The target was a PIN domain protein from Rickettsia.

Target sequence: MIGIDTNILVRYLTEDDLVQSVKATELIKKYFGQENSIFINNIVICELVWVLEKGYKYSKEQIIMVLKEIFSTVEFSFENQQILWLSILEYETHKTDFLIF

Starting binder sequence: QREHAVSLIHLALMVRALPFKAPKPDASKKEKKKAAKKLLESYRELKKEALEYNPNYKGSSDEEMEKMFLNILFAN

Predicted starting complex, target first:
């Protein structure tokens, strides 16, 4: 199991920088199909939300879609799966910033 | 509860498709077609990489991924 930081995750997901995105994909492709092989800590999830909102101008609806797909990604492991899901639902139902309980 | 499971490949392609969906109504049909082609090419390359590292890889079928792209890019 490998931990990845926010920069690696963003470059893989968005493919917005040709050189850095290729490097991120080269790292991540080794873990395709390997369940729970990539650890995503809570800080990385919170920073990703901030980057998508402020850096890429995603709407709240789009960010919620991304968060739910991240939660459902079989290769990912989280600090606490139940707390993460509850935090996503809270974000969806209230006019608050994203926070992990 | 984790009721739905997706692949890391599916995640990236969904994220890359989202900017072409509302609320950006300015994306032309031509721009959406170009994006769909790029997404399909990216899917095939990533799936090829996945099979090289894991010969038993069972990601979404090409048809399932194509339906996902069409739903994101062209259904309003």
């Amino acid at each position: 199991m490998i931990g990845i930081d926010t920069n690696i995750l963003v470059r893989y997901l968005t493919e917005d920088d040709l050189v850095q995105s290729v490097k991120a994909t080269e790292l991540i492709k080794k873990y395709f199909g390997q369940e729970n092989s990539i650890f995503i800590n809570n800080i990385v999830i919170c920073e990703l939300v901030w980057v998508l909102e402020k850096g890429y101008k995603y709407s709240k609806e789009q960010i919620i879609m991304v968060l739910k797909e991240i939660f459902s990604t079989v290769e990912f492991s989280f600090e606490n799966q139940q707390i993460l899901w509850l935090s996503i639902l809270e974000y969806e139902t209230h006019k608050t910033d994203f926070l992990i309980f | 509860q984790r009721e739905h499971a997706v692949s890391l490949i599916h995640l990236a392609l969904m994220v890359r498709a989202l900017p072409f969906k509302a609320p950006k109504p300015d994306a032309s049909k031509k721009e959406k077609k170009k994006a769909a082609k790029k997404l399909l090419e990216s899917y095939r390359e990533l799936k090829k990489e996945a099979l090289e590292y894991n010969p038993n890889y069972k990601g979404s079928s090409d048809e399932e991924m194509e339906k996902m792209f069409l739903n994101i890019l062209f259904a309003n």

All structures and binding effects described here were computed, not measured.

## Variant 1: V15S/L46M

V15S/L46M yielded a binder predicted to grip the target far less firmly than the starting design, which remained the incumbent. In the binder's first helix, Val15 had nestled among target Leu13, Tyr58 and Val66, while Leu46 in the second helix had rested against target Phe32. The variant could not be placed reliably on the target. A small, polar serine plausibly suited the greasy site around position 15 poorly, but its effect could not be separated from the methionine's.

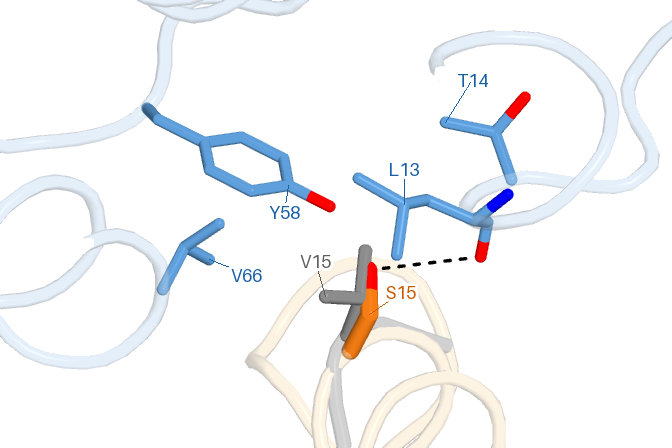
V15S beside target Leu13, Tyr58 and Val66, with the old side chain in gray, the new one in orange and target residues in blue. Here and below, any dashes link polar atoms that lie close in one sampled model; the text counts only contacts that most of the models share.

## Variant 2: R2P/P23R

Predicted affinity for the target improved after R2P/P23R, and this variant became the incumbent. In the binder's N-terminal loop, Arg2 had only grazed the target, whereas Pro2 settled against target Phe71 and Ser72. Binder Leu18 also gained packing against target Gln62. Position 23, in the first helix, made no lasting contact as either residue. A compact proline ring may have suited the aromatic surface better than a mobile, charged arginine, although removing a proline from the helix could also have helped.

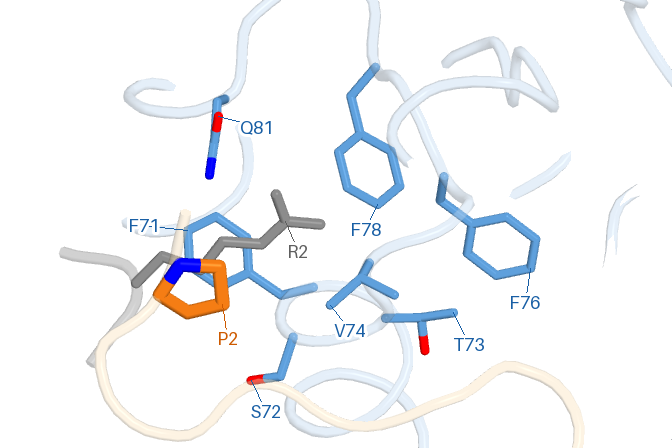
R2P with target Phe71, Ser72 and their neighbors.

## Variant 3: L11Q/L18I

The computed effect of L11Q/L18I on affinity was severely detrimental, and neither swap was kept. Both lay in the binder's first helix. Leu11 had sat among target Leu13, Glu69, Ile70 and Phe76, and Leu18 had lain along target Tyr58, Gln62 and Met65, with a backbone hydrogen bond to Gln62. No dependable complex emerged for the variant. Burying a polar amide in the largely hydrophobic site at position 11 was a likely cost, and the β-branched isoleucine may have added to it.

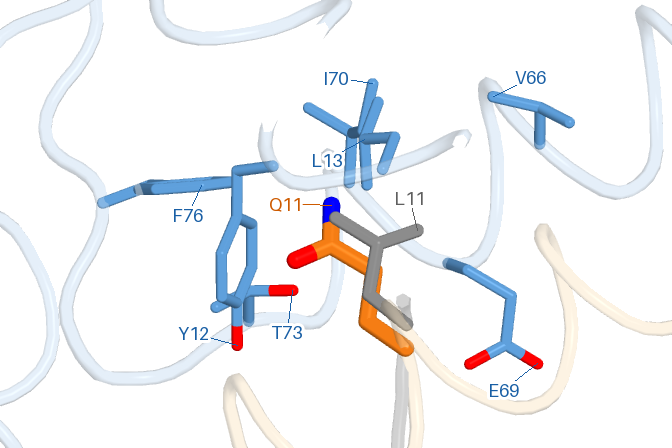
L11Q among target Leu13, Glu69, Ile70 and Phe76.

## Variant 4: L11I/A12Y

The L11I/A12Y variant's modelled grip on the target was much looser than the incumbent's, so it was dropped. Its position on the target was too uncertain to yield contacts. Isoleucine kept binder position 11 hydrophobic but moved the branch point closer to the backbone. Next door, binder Ala12 had fitted against target Tyr12 and Leu13, where a large ring may not have had room. Either change of shape could have unseated the first helix.

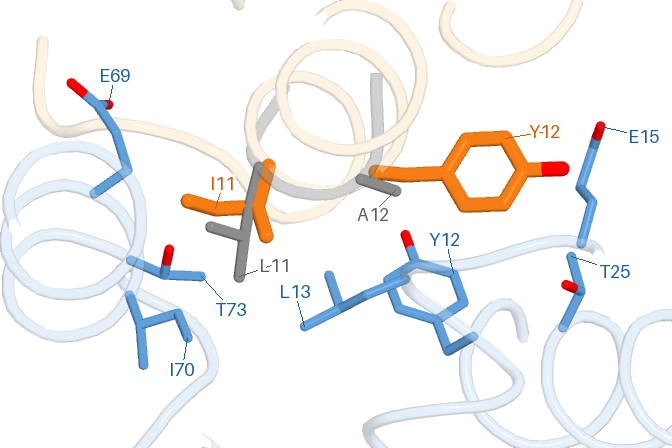
L11I and A12Y near target Tyr12, Leu13, Glu69 and Ile70.

## Variant 5: L18Y/Y53V

With L18Y/Y53V, affinity for the target was expected to decrease, and the incumbent stood. Binder Tyr18 kept the backbone hydrogen bond to target Gln62 and the contact with Met65, but lost leucine's packing against Tyr58 and Gln62. In the second helix, binder Tyr53 had spanned target Lys29 and Lys30, while the shorter valine reached only Lys30. Hydrogen bonds from binder His10 to target Glu69 and from binder Asn54 to the backbone of target Phe32 also disappeared. Both sites lost packing, so neither swap could take the blame alone.

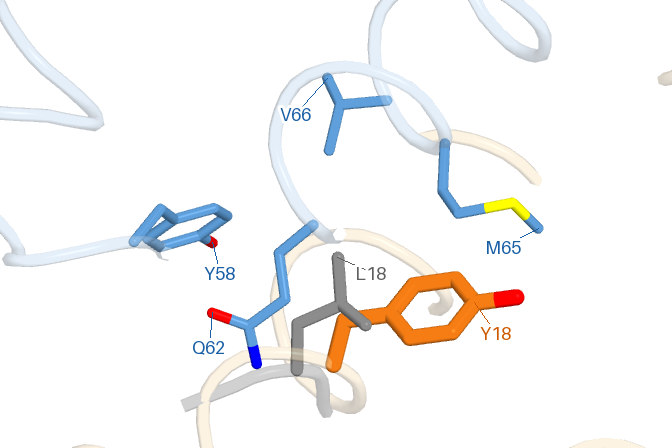
L18Y alongside target Tyr58, Gln62, Met65 and Val66.

## Variant 6: E3P/H4E

E3P/H4E, when placed in the incumbent, shifted predicted binding favorably, and both swaps were carried forward. In the N-terminal loop, binder Glu3 had lacked a stable partner. Pro3 lay against target Lys68 and Trp85 and made a backbone hydrogen bond to Ser72. Position 4 merely brushed Ser72 before and after.

Some contacts were given up: binder Pro2 with target Ser72, binder Val6 with target Thr73, and binder Asn54's hydrogen bond to target Phe32. Proline stiffens a loop and sits well against aromatic rings, making Pro3 the likelier contributor, though it was not tested alone.

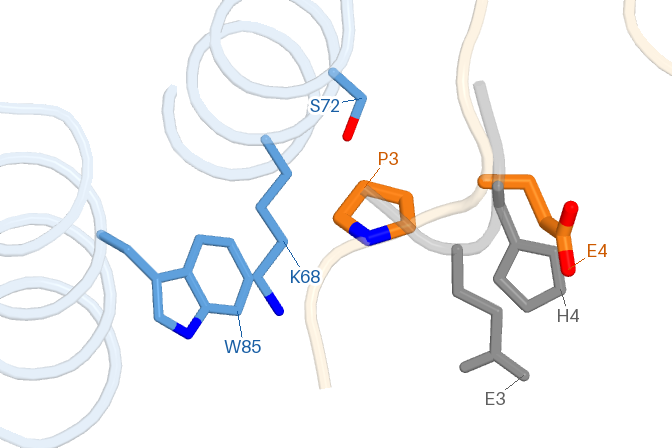
E3P and H4E near target Lys68, Ser72 and Trp85, with the old binder laid onto the new pose.

## Variant 7: V6R/Y57F

V6R/Y57F produced a binder predicted to hold the target less firmly than the incumbent, and it was set aside. Binder Val6, just before the first helix, had touched target Glu69 and Ser72 while pairing its backbone with those of Ser72 and Val74. Arg6 preserved the pairing but traded the packing for a salt bridge to Glu69, and binder Val15 lost its packing against target Tyr58. In the loop after the second helix, binder Phe57 met target Phe32 and Gly33 just as tyrosine had. The contacts thus pointed toward position 6, where a salt bridge may not have repaid the loss of a compact valine.

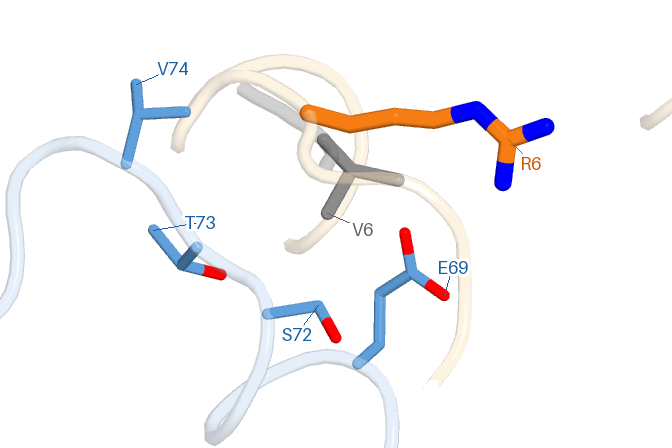
V6R with target Glu69, Ser72, Thr73 and Val74.

## Variant 8: V6R/I9V

Computed affinity after V6R/I9V was sharply reduced, leaving the incumbent in place. Binder Arg6 again kept the backbone pairing and formed a salt bridge with target Glu69, this time also lying against it, while binder His10 lost its hydrogen bond to that glutamate. In the first helix, binder Val9 still touched target Phe32, as isoleucine had. A second setback involving Arg6 suggested that valine, which favors an extended backbone, better suited this stretch. The contacts did not explain why the loss was so large.

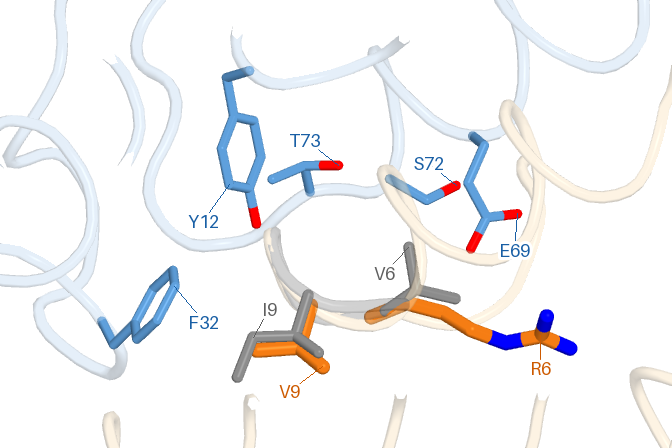
V6R and I9V near target Phe32, Glu69 and Ser72.

## Variant 9: L8S/L18A

L8S/L18A had a strongly detrimental effect on predicted affinity and was rejected. At the start of the first helix, binder Leu8 had been surrounded by target Tyr12, Ile28, Phe32, Thr73, Glu75 and Phe76. Serine retained only the backbone hydrogen bonds to Tyr12 and Glu75. Binder Ala18 likewise kept only its backbone bond to target Gln62. Elsewhere, binder Met14 picked up target Met65, and binder Val6 parted from target Glu69. Backbone bonds apparently could not make up for the hydrophobic bulk removed with the two leucines.

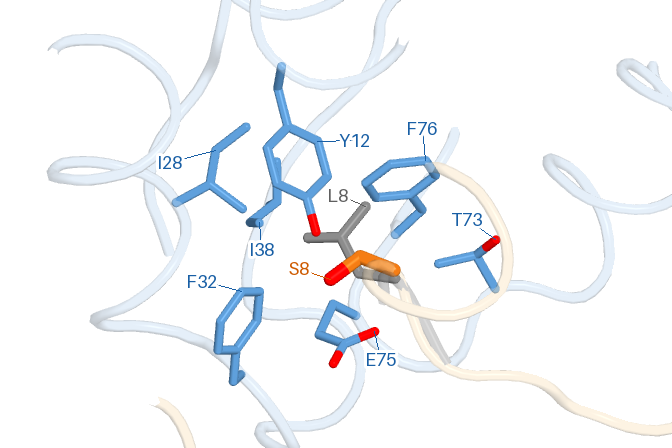
L8S among target Tyr12, Ile28, Phe32, Glu75 and Phe76.

## Variant 10: L8W/A12F/N54H

The L8W/A12F/N54H variant's predicted grip was far looser than the incumbent's, and it went no further. No trustworthy bound arrangement was found. Binder Leu8 and Ala12 had both leaned on target Tyr12 from successive helical turns, so enlarging them together probably overcrowded that face. Binder Asn54, in a loop, had only skimmed target Phe32 and Gly33, making the histidine a less obvious suspect.

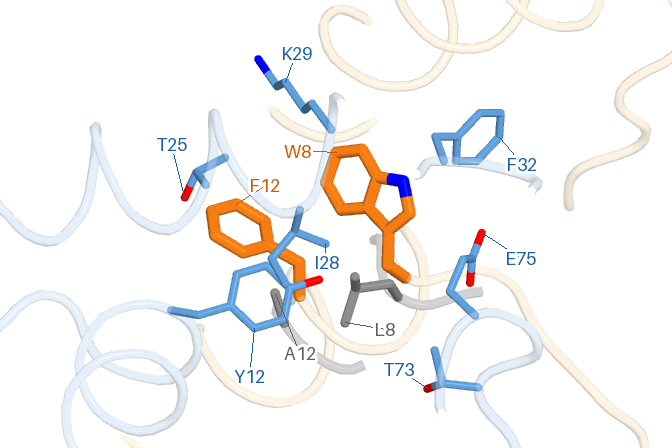
L8W and A12F beside target Tyr12, Ile28 and Phe32.

## Variant 11: S7D/I9Y

With S7D/I9Y, affinity was expected to fall steeply, so the incumbent was retained. Binder Ser7, in the loop entering the first helix, had made glancing contact with target Thr73, Val74 and Glu75, and binder Ile9 had rested on target Phe32. The variant's placement was unreliable, leaving only inference. Aspartate may have been repelled by Glu75, or tyrosine may have been too bulky beside Phe32.

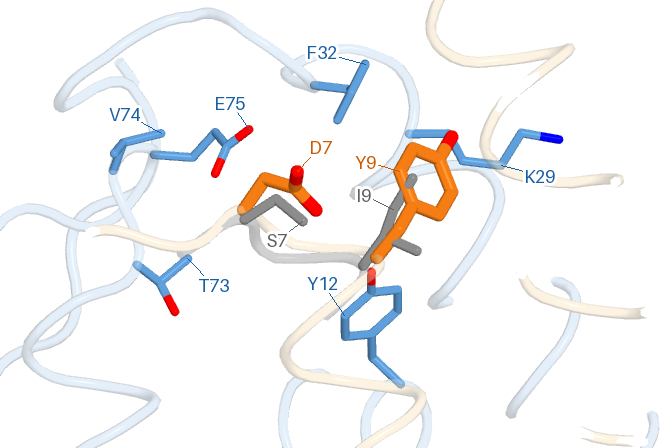
S7D and I9Y with target Phe32, Thr73, Val74 and Glu75.

## Variant 12: P2F/V6W

Introduced into the incumbent, P2F/V6W shifted modelled binding very unfavorably and was discarded. Binder Phe2 kept proline's contacts with target Phe71 and Trp85 and added Gln81 and Gln82. Binder Trp6 had the same partners and backbone pairing as valine. Between them, however, binder Pro3 lost both its contact with target Lys68 and its hydrogen bond to Ser72. The large rings may have displaced the loop, at a cost that the extra contacts did not cover.

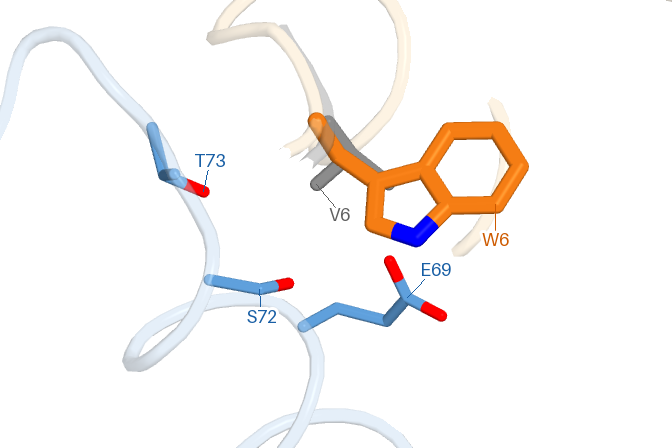
V6W next to target Glu69, Ser72 and Thr73.

## Variant 13: M14Y/P19N/F74K

M14Y/P19N/F74K gave a binder predicted to grip about as firmly as the incumbent, which stayed. In the first helix, binder Tyr14 kept methionine's contacts with target Val66 and Glu69 and extended to Met65. Binder Pro19 had touched only target Tyr58, whereas Asn19 also hydrogen-bonded to it and reached Tyr56. Binder position 74, in the third helix, had no persistent target contact either way.

Binder Val6 regained target Thr73, but binder Pro2 lost target Phe71, binder Val15 lost its packing against target Tyr58, and binder Leu18 lost its bond to target Gln62. Gains and losses may have cancelled.

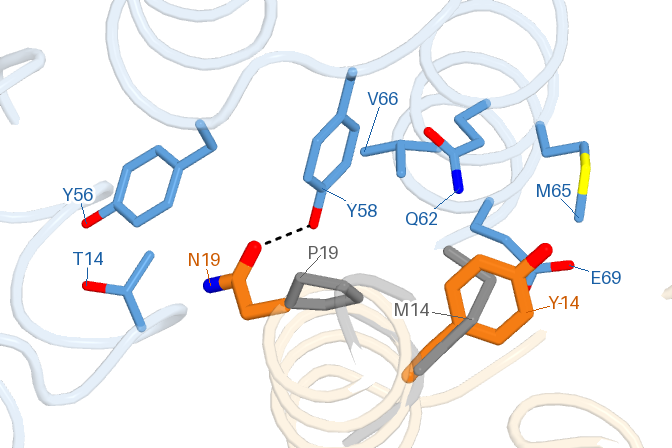
M14Y and P19N near target Tyr56, Tyr58, Met65, Val66 and Glu69.

## Variant 14: A12Y/N54K

Predicted affinity after A12Y/N54K was greatly reduced, and the swaps were not adopted. The binder's new tyrosine still touched target Tyr12 but lost alanine's contact with target Leu13. Binder Lys54 lay against target Gly33 and hydrogen-bonded to its backbone. Meanwhile, binder Arg16 lost its hydrogen bond to the backbone of target Leu13, and binder Val6 and Val15 lost packing against target Glu69 and Tyr58, respectively. Together with variants 4 and 10, this suggested that a ring at position 12 wedged the helix away, although none of them tested that swap alone.

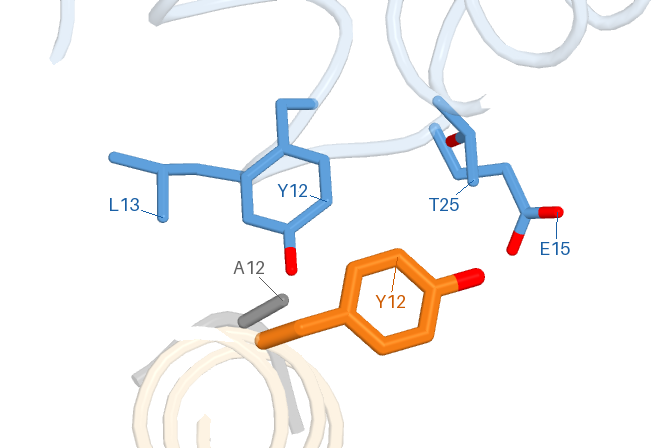
A12Y facing target Tyr12, Leu13, Glu15 and Thr25.

## Variant 15: M14Y/P19N/Y57F

The modelled effect of M14Y/P19N/Y57F on affinity was beneficial, making this the new incumbent. As in variant 13, binder Tyr14 added target Met65, and binder Asn19 added target Tyr56 and a hydrogen bond to Tyr58. Binder Phe57 stayed against target Phe32 and Gly33. Binder Val6 moved its packing from target Glu69 and Ser72 to Thr73, and binder Leu8 lost touch with target Ile28.

A broad ring and a hydrogen-bonding amide plausibly suited this patch of methionine and tyrosines. The difference from variant 13, however, lay in gaining Phe57, keeping binder Phe74, or both, and the contacts at those positions did not settle which.

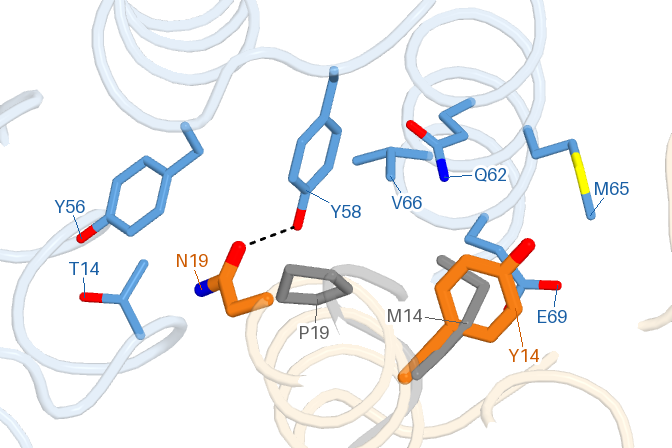
M14Y and P19N with target Tyr56, Tyr58, Gln62, Met65 and Glu69.

## Variant 16: L11E/A22G

The L11E/A22G variant's computed grip was much looser than the new incumbent's, and it was abandoned. Binder Glu11 still touched target Glu69 and Ile70 but lost Leu13 and Phe76, and it brought a negative charge close to Glu69. Binder Leu8 regained target Ile28, while binder Val6 lost target Thr73. Repulsion and lost hydrophobic packing were the likely causes. Binder position 22 made no regular contact before or after, though glycine could have weakened the first helix.

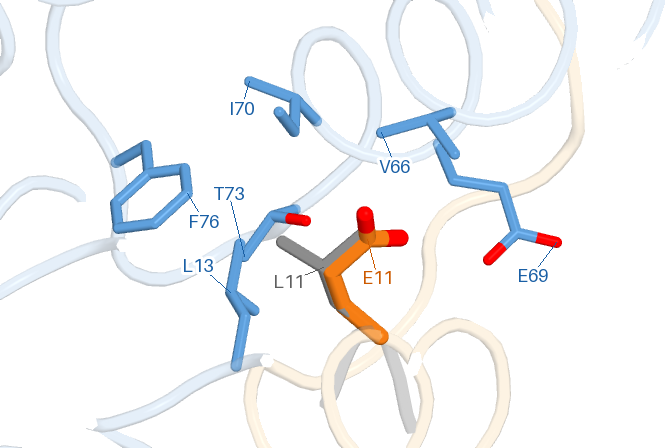
L11E among target Leu13, Glu69, Ile70 and Phe76.

## Variant 17: S7D/Y14Q/N19L

With S7D/Y14Q/N19L, affinity was predicted to drop markedly, and the incumbent held. The variant had no well-defined position on the target. Binder Gln14 lacked the ring that had covered target Met65, Val66 and Glu69, and the side chain of binder Leu19 could not replace asparagine's hydrogen bond to target Tyr58. Binder Asp7, shared with variant 11, again raised the possibility of repulsion from target Glu75. Any of the three could have contributed.

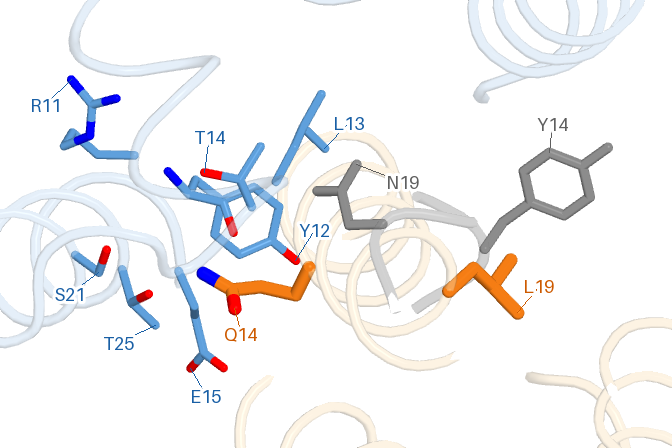
N19L and Y14Q, with the variant laid onto the earlier design's pose and target Arg11, Tyr12, Leu13, Thr14 and Glu15 drawn.

## Variant 18: I9V/Y53I

I9V/Y53I, placed in the incumbent, left predicted binding about where it was and was not carried forward. Binder Val9 maintained the contact with target Phe32, and binder Ile53 reached both target Lys29 and Lys30, as valine had not in variant 5. Binder Leu8 also recovered target Ile28. Both positions seemed to tolerate a somewhat smaller hydrophobic residue, which strengthened the suspicion against Arg6 in variant 8.

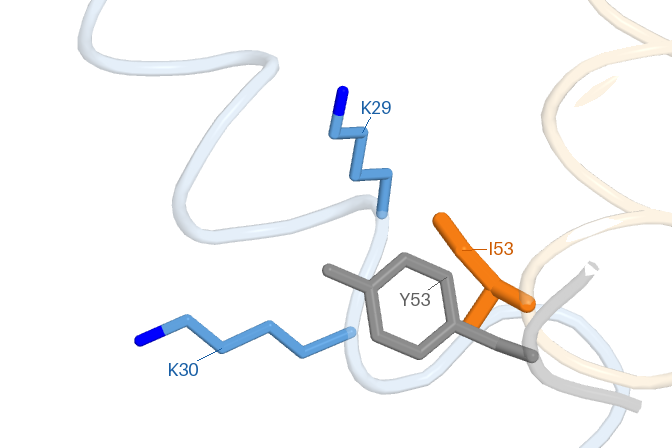
Y53I beside target Lys29 and Lys30.

## Variant 19: V15M/R16F

V15M/R16F yielded a binder expected to grip far less firmly than the incumbent, and it was rejected. In the first helix, binder Arg16 had hydrogen-bonded to the backbones of target Tyr12 and Leu13, lain along Thr14 and Glu15, and formed a salt bridge with Glu15. Phenylalanine lost all of this and instead touched target Asp16 and Leu18.

Binder Met15 added packing against target Leu52 and Tyr58 but lost the backbone hydrogen bond to Tyr58. Binder Ala12 separated from target Leu13, while binder Leu8 regained target Ile28. Losing arginine's polar network was the most apparent cost, though the longer methionine may also have shifted the helix.

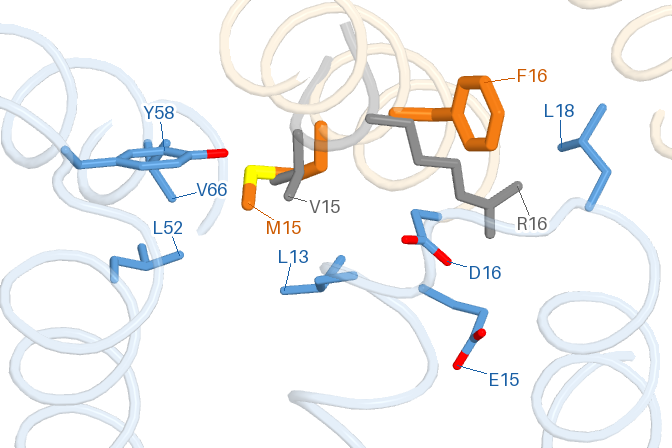
V15M and R16F near target Leu13, Glu15, Asp16, Leu18, Leu52 and Tyr58.

## The final design

Variant 15 was the best design overall, with far better predicted binding than the start and a confidently modelled interface. It carried R2P/E3P/H4E/M14Y/P19N/P23R/Y57F.

Final binder sequence: QPPEAVSLIHLALYVRALNFKARKPDASKKEKKKAAKKLLESYRELKKEALEYNPNFKGSSDEEMEKMFLNILFAN

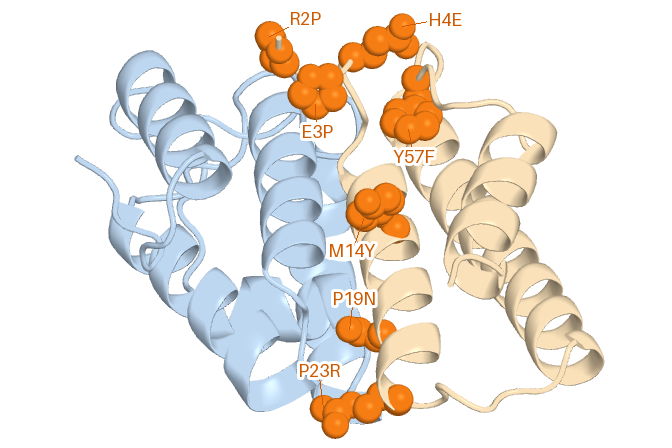
The whole final complex, with the target in pale blue, the binder in pale orange and side chains that differ from the start as orange spheres.

## What this target wants from a binder

The predictions favored a closely fitted first helix. Binder Leu8 sat among target Tyr12, Phe32 and Phe76, and binder Leu11 and Val15 covered the hydrophobic surface around target Leu13. Position 12 did best as a small alanine, and position 16 as an arginine engaging target Glu15 and the nearby backbone. Binder Tyr14 and Asn19 extended this face toward target Met65 and Tyr56, and were favored in combination with binder Phe57 and Phe74.

Ahead of the helix, the predictions favored prolines at binder positions 2 and 3 against target Phe71 and Trp85, and a compact Val6 pairing its backbone with target Ser72 and Val74. Binder positions 9 and 53 appeared more forgiving, accepting valine and isoleucine against target Phe32 and the Lys29–Lys30 pair.

Because swaps were always tested in groups, the individual cautions remained inferences. The predictions disfavored variants with polar residues at binder positions 8, 11 or 15, aromatic rings at 6, 8, 9, 12 or 16, arginine at 6, or acidic residues at 7 and 11, near target Glu75 and Glu69. They generally favored preserving the helix's snug fit and Arg16's polar network over reaching for new contacts with bulkier side chains at those positions.